A loop phenylalanine, set directly after a pair of cysteines, was the most distinctive residue of the site examined on the SUKH-3 immunity protein from Ruminococcus.

The target sequence was: MKIYDEEIKKVLIRSGWNEDRNYDISEYIALYKQYGYDIPIKVKEVLSAFCGLVLKIPCYRYWNYYRVTGKNPGSEDDFYYIIHIDPKYFFSENCAKSEWLEARTYAKDMAAFLKIKDVYPFGHIPSRDCCFLEFYIGENGEFIGADEGACYCFGSSFEEGIKKIMTSSDTDFECF

The starting minibinder, 73 residues long, was: MSGKRRENFIALAEAVLADPALPTAKQRATVRPLLDQVLAGATEYDDRQVRRVKIVLFKYKFLKREREEREGQ

A model of the two together, with the target as the first chain:
């Protein structure tokens, strides 16, 4: 998978990615299909590149706050978004069929709201304070976040989405 | 939980619990324990529980919007 921005490339490499990474996603393809997803080529590309990684994405808004004020935000974790690329988080084998259908319907409703053909779950930030994101990839590679009852398209590609999350101060990622 | 996100979550969760029509009993039972934990000031949560609640909250917002449209909005 090609990444053009050198800073984003460095961040992803530090998280265990490389341009030749081709993670075996055959187990995930089967899981997606079992749960009603027929994943397209753009989603397969993202999964093959990043599945199994924990991405450590700098939060430049918190870094700038600390640099300007001298006030430590409390812990090192506040300087980073920690994104787990683990599709199995979204697919519980012990889940009742009604829960599975609700989750698939939720994804369909999200896609309709964003005017995208379909969206595919792929990653999340673990719950520490009930204000975190689940991430989806759209039919054409759109990078999507979802929080407490809202969803957002952060970019038309994975790279754009990561850049938006890392650098945006005016969309206020925390408000979601 | 940050202040604004906490406030938004509490407001939406309380709306689900208070609505007599749109949420099912199972959906209310899903939301209530997480709301109690947030009000009690919990700092760690079960990711699967949180995800189930988020799905209920998102669905509620859509159903509420749909009801308002039918009622002559």
């Amino acid at each position: 998978m090609k990444i053009y921005d050198e800073e984003i490339k460095k961040v992803l490499i530090r998280s265990g990615w490389n341009e030749d990474r081709n993670y075996d996603i055959s187990e995930y393809i089967a899981l997606y299909k079992q749960y009603g997803y027929d994943i397209p080529i753009k989603v397969k590309e993202v999964l093959s590149a990043f599945c199994g990684l924990v991405l450590k994405i700098p939060c430049y808004r918190y870094w700038n706050y600390y640099r300007v004020t001298g006030k430590n935000p409390g812990s090192e974790d506040d300087f980073y978004y920690i994104i787990h690329i683990d599709p199995k988080y979204f697919f519980s084998e012990n889940c009742a069929k009604s829960e599975w259908l609700e989750a698939r319907t939720y994804a369909k409703d999200m896609a309709a709201f964003l005017k995208i053909k379909d969206v595919y779950p792929f990653g999340h930030i673990p719950s520490r304070d009930c204000c975190f994101l689940e991430f989806y990839i759209g039919e054409n590679g759109e990078f999507i976040g979802a929080d407490e009852g809202a969803c957002y398209c952060f970019g038309s590609s994975f790279e754009e989405g990561i850049k938006k999350i890392m650098t945006s101060s005016d969309t206020d990622f925390e408000c979601f | 939980m940050s202040g604004k996100r906490r406030e938004n979550f509490i407001a939406l969760a309380e709306a689900v619990l208070a609505d007599p029509a749109l949420p099912t009993a199972k959906q209310r039972a899903t939301v209530r324990p997480l709301l109690d934990q947030v009000l009690a000031g919990a700092t760690e949560y079960d990711d699967r529980q949180v995800r189930r609640v988020k799905i209920v909250l998102f669905k509620y917002k859509f159903l509420k919007r749909e009801r308002e449209e039918r009622e002559g909005q």

Every structure and every verdict on binding was computed, and none was measured. Each design made one or two replacements in the best binder so far, called the template.

The first design carried R48F+R51D in helix 3, and its predicted affinity for the target was lower than the template's. Two arginines gave way to an aromatic ring and an acid, making the helix less positive. Neither binder could be placed reliably on the target, so no contact explained the loss, and the starting sequence remained the template.

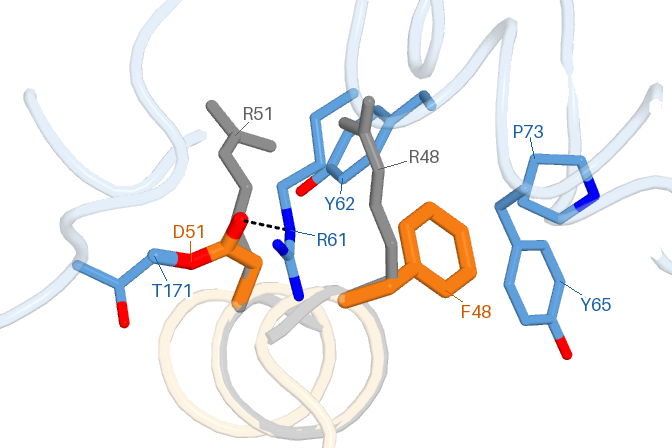
R48F+R51D is shown near target R61, Y62, Y65, P73 and T171, with the old binder laid onto the new pose, old side chains gray, new ones orange and target residues blue. Each close-up shows one of several predicted models, with close polar atoms joined by dashes; a bond that most other predictions lack is treated as absent in the text.

Following K26T+D47Y, computed affinity stayed about level with the template's. The replacements removed a positive charge from helix 2 and exchanged an acid in helix 3 for an aromatic ring. The binding geometry was uncertain both before and after, and neither replacement was kept.

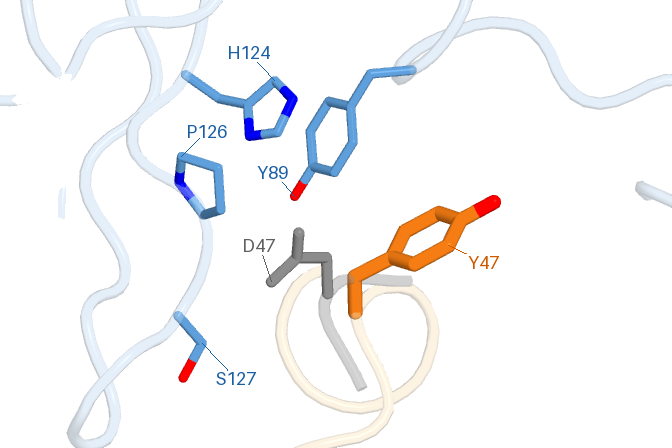
D47Y is shown with target Y89, H124, P126 and S127.

Carrying Y45L, the binder was predicted to be about as strong as the template. An aliphatic side chain took the place of the tyrosine in the loop before helix 3. There was still no dependable model of the complex, and the tyrosine stayed.

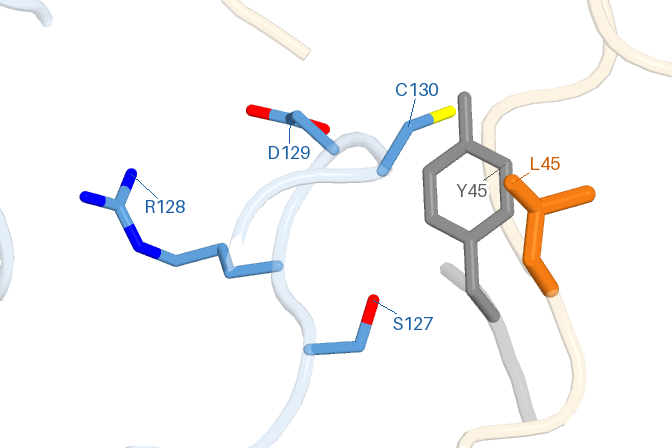
Y45L is shown with target S127, R128, D129 and C130.

In the K54Q+F58P design, modelled recognition of the target was poorer than in the template. Helix 3 lost a positive charge and an aromatic ring, and it received a proline, which cannot donate a backbone hydrogen bond. A distorted helix was a plausible cause, but the replacements came together and neither binder had a trustworthy placement. Both were dropped.

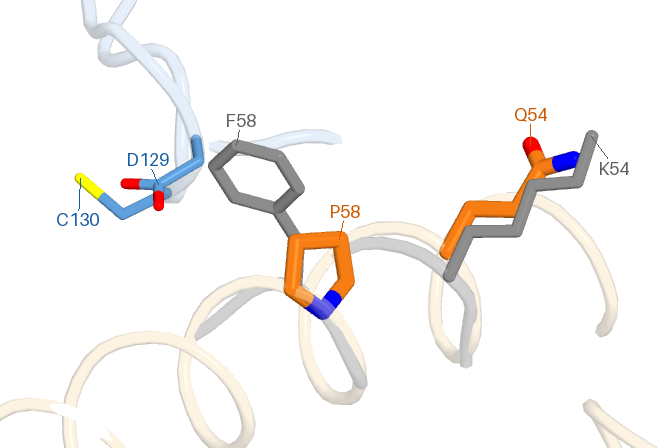
K54Q+F58P is shown near target D129 and C130, with the old binder laid onto the new pose.

The S2T design's predicted affinity was much the same as the template's. Threonine added only a methyl group to the N-terminal loop, and the binder's position on the target remained unresolved. The template did not change.

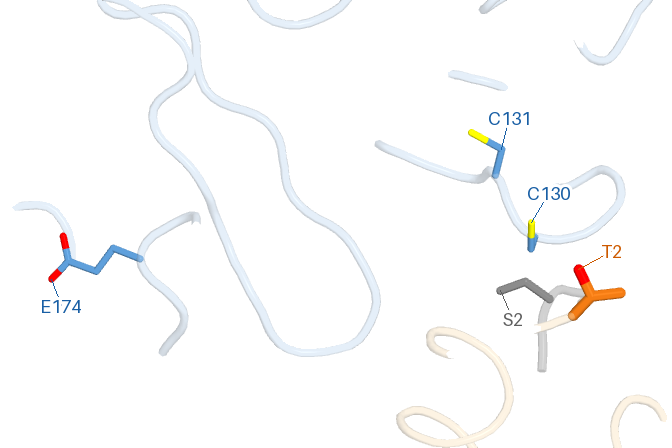
S2T is shown with target C130, C131 and E174.

With R5H in helix 1, computed affinity increased relative to the template. The arginine version had no settled position on the target, whereas this binder did, with H5 lying against target C130 and E148 and hydrogen bonding to E148. The compact imidazole probably suited a spot where a long, flexible arginine could not easily pack and bond at once. R5H was carried forward.

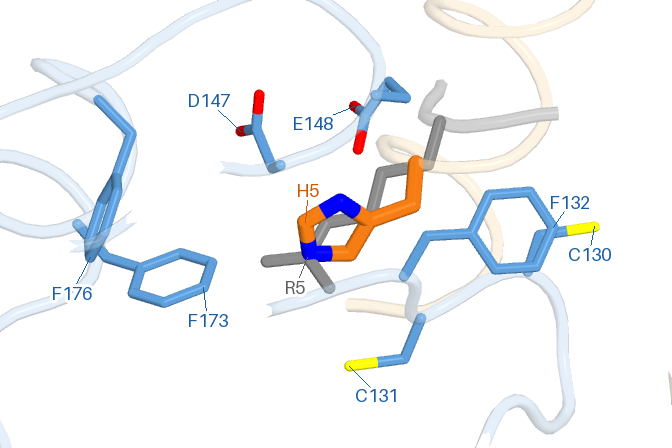
R5H is shown with target C130, C131, F132, D147, E148, F173 and F176.

Carrying V50A in helix 3, the binder was expected to be stronger than the template. Alanine touched target F132 just as valine had, and the differences lay elsewhere. Binder F9 gained packing with target C130, while binder Y45 came against target R128 and hydrogen bonded to the C130 backbone. A bond from the binder's M1 backbone to target Y62 was lost. Removing valine's branch may have let the target loop settle closer. This design became the template.

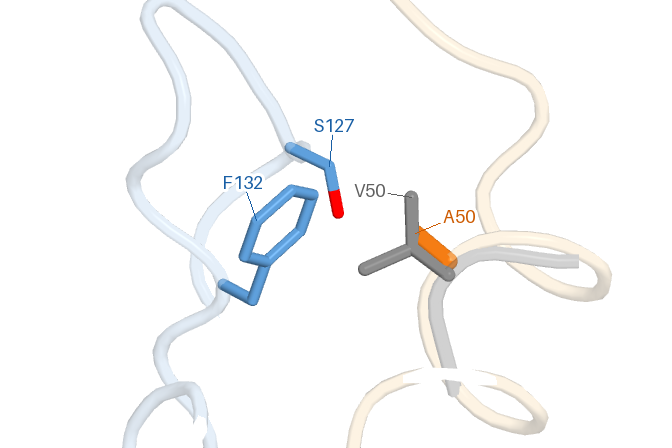
V50A is shown with target S127 and F132.

In the K4N+F58Y design, predicted recognition was poorer than in the template. In helix 1, K4 had formed a salt bridge with target E174, while the shorter, neutral asparagine found no lasting partner. In helix 3, tyrosine kept the contacts of F58 with target Y106, G149, A150 and C151 but lost D109 and M110, perhaps because its hydroxyl fitted poorly there. Binder M1 picked up target F173, but hydrogen bonds from binder R48 to target S92 and from binder K61 to the target G149 backbone disappeared. Either replacement could have been responsible, and neither was kept.

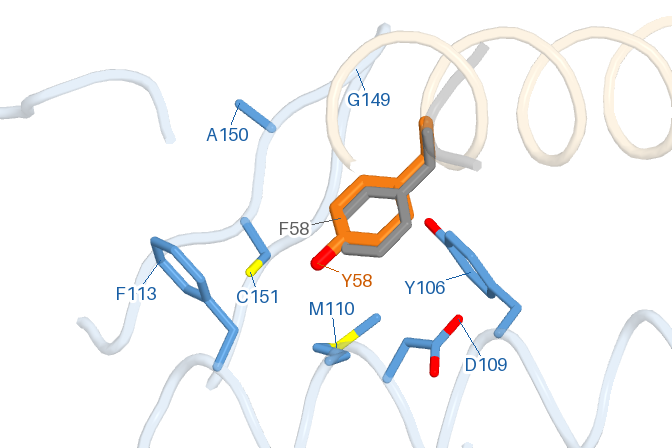
F58Y is shown with target Y106, D109, M110, F113, G149, A150 and C151.

For the I55Y design, modelled affinity was about equal to the template's. The helix 3 isoleucine had rested on target A103 and Y106, and the larger ring also reached E102. Binder Y45 gained contact with target D129. Binder R51, however, traded its salt bridge to target E134 and its bond to Y136 for hydrogen bonding with Y89, and binder R48 lost its bond to target S92. Gains and losses seemingly cancelled, and isoleucine stayed.

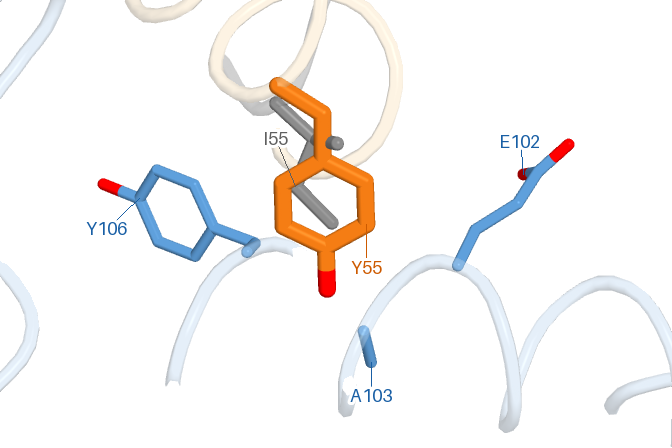
I55Y is shown with target E102, A103 and Y106.

Following L12Q in helix 1, predicted affinity was maintained at roughly the template's level. Leucine had only grazed target E148 and G149, while glutamine hydrogen bonded to the E148 backbone. That bond may have merely repaid the cost of taking the amide out of water. The replacement was not adopted.

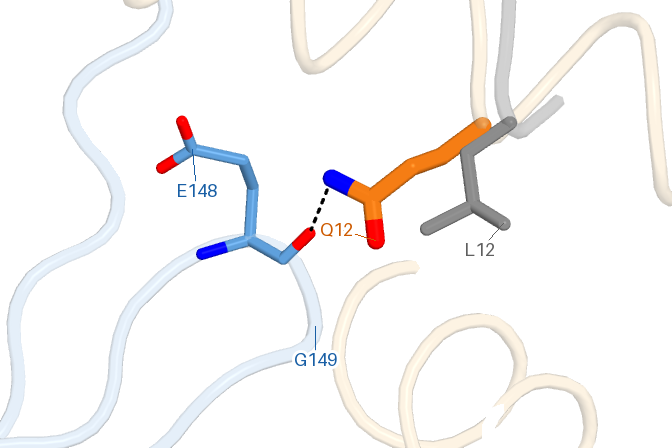
L12Q is shown with target E148 and G149.

Carrying R6L in helix 1, the binder was predicted to be far weaker than the template. Leucine lay against target C130 as arginine had, so the local contact did not explain the drop. Elsewhere, binder H5, L34 and Y45 lost their packing with target C130, F132 and R128 respectively, while binder D47 gained target P126. A long, charged side chain may have helped seat the binder along this loop, which includes the acidic D129. Arginine was retained.

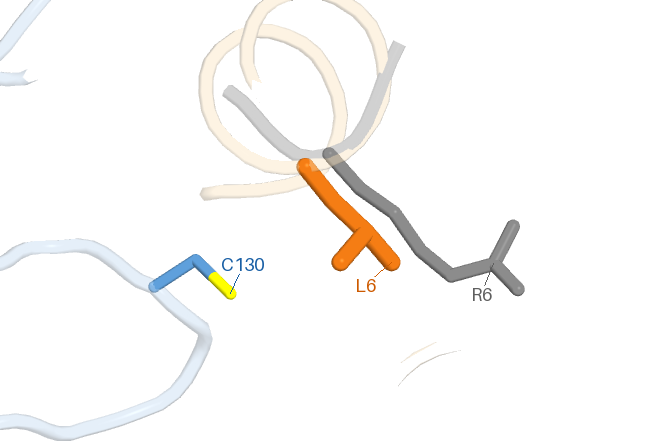
R6L is shown with target C130.

In the M1R design, computed recognition was about equal to that of the template. The binder's first residue shifted its contact from target R61 to the neighbouring Y62. A mobile chain end probably contributed little in either form, and methionine stayed.

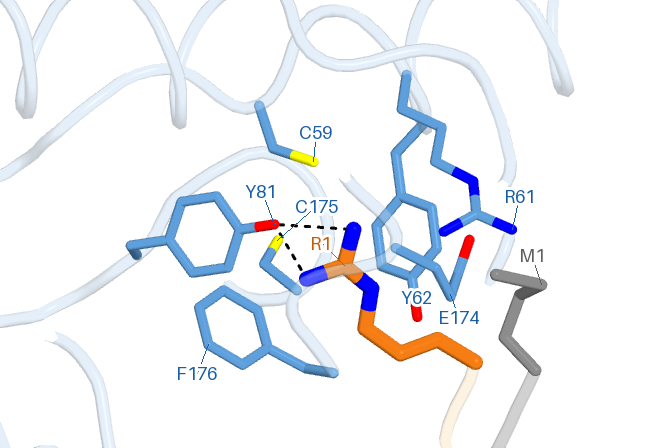
M1R is shown with target C59, R61, Y62, Y81, E174, C175 and F176.

The F9Y+E44S design's predicted affinity was far lower than the template's. In helix 1, F9 had nestled among target C130, F132 and E148, but tyrosine kept only C130. The binder's loop residue E44 had brushed target S127 and R128, and serine made no consistent contact. Binder L34 also lost target F132, and binder Y45 lost target S127 and R128. A poorly accommodated hydroxyl or the loss of an acid near R128 could have loosened the hold on this loop, but the two effects were not separated. Both replacements were discarded.

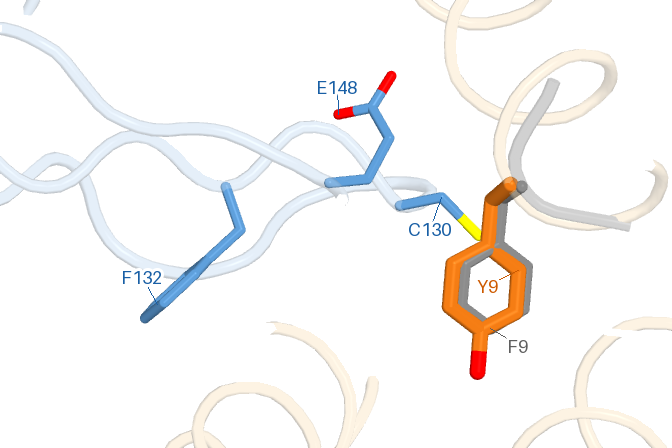
F9Y is shown with target C130, F132 and E148.

Following A50K+L57I in helix 3, modelled affinity increased greatly over the template's. Lysine kept alanine's contact with target F132, added C130, and hydrogen bonded to the backbone of S127 and D129. Like alanine, it lacks valine's branch near the backbone, and its length probably let it offer an amine to the loop carbonyls. L57 had leaned on target E148, whereas isoleucine only skimmed E148 and G149.

The contacts of helix 1 shifted too. Binder H5 gained target F176, binder R6 formed a salt bridge with target D129, and binder N8 bonded to target E148. H5 and R6 both let go of target C130, and binder F9 left target F132. The contacts suggested lysine as the larger contributor, but no design isolated it. Both replacements entered the template.

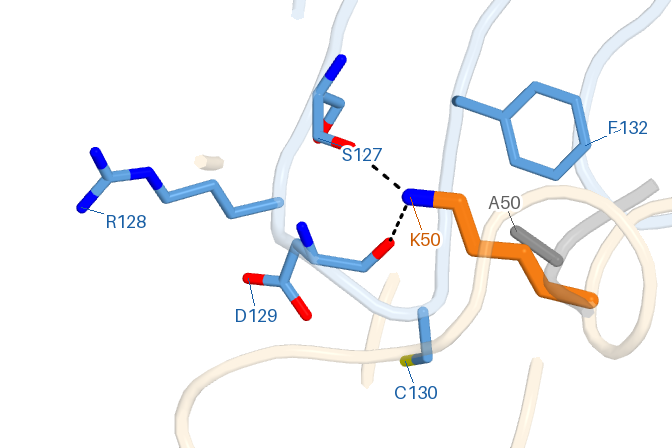
A50K is shown with target S127, R128, D129, C130 and F132.

Carrying Y45F, the binder was expected to be little different in strength from the template. Both versions of this loop residue made a backbone-to-backbone hydrogen bond with target R128 and lay against D129 and C130. The hydroxyl therefore appeared dispensable, but removing it brought no advantage, and tyrosine stayed.

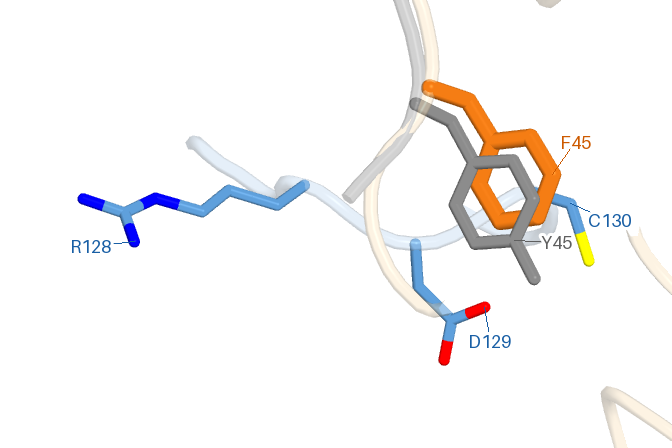
Y45F is shown with target R128, D129 and C130.

The best design overall came from the A50K+L57I step. It differed from the start by R5H+V50K+L57I, had a confidently modelled interface, and was predicted to bind far better than the starting binder.

Its sequence was: MSGKHRENFIALAEAVLADPALPTAKQRATVRPLLDQVLAGATEYDDRQKRRVKIVIFKYKFLKREREEREGQ

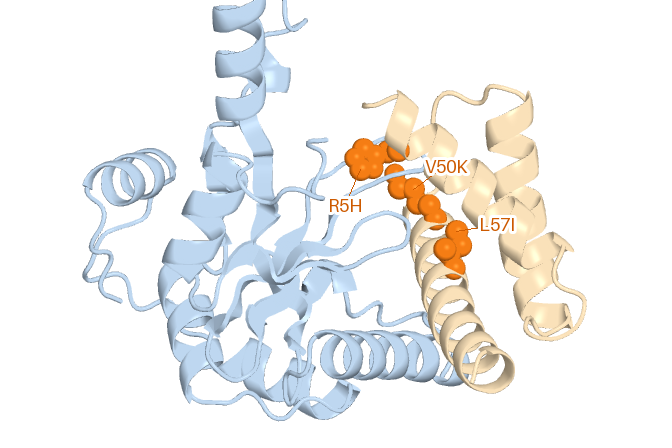
The whole final complex is shown with the target pale blue, the binder pale orange and the side chains that differ from the start as orange spheres.

The predictions favored a binder that gripped the target loop from S127 to F132 on several sides. At binder position 50, alanine did better than valine, and lysine, alongside I57, did best, combining packing with backbone hydrogen bonds. Position 5 favored histidine over arginine, with the ring bonded to target E148 and the E174 backbone. Position 6 favored arginine, which ended up paired with target D129. Binder F9 covered the target cysteines C130 and C131, and either tyrosine or phenylalanine served at binder position 45.

Beyond that loop, the favored model matched basic side chains to the target's acids: binder K4 to E174, R48 to E99, R51 and K54 to E134, and K59 to D109. Binder I55 and F58 covered the helical surface around target Y106. Of these positions, only 55 was varied alone, and it tolerated tyrosine.

The predictions argued most directly against leucine at binder position 6. They also disfavored F9Y+E44S strongly, and K4N+F58Y, K54Q+F58P and R48F+R51D plainly, though each only as a pair. New contacts at binder positions 1, 12 and 55 brought no predicted benefit, while all the large changes in predicted binding coincided with changes in how the target's F132 loop was held.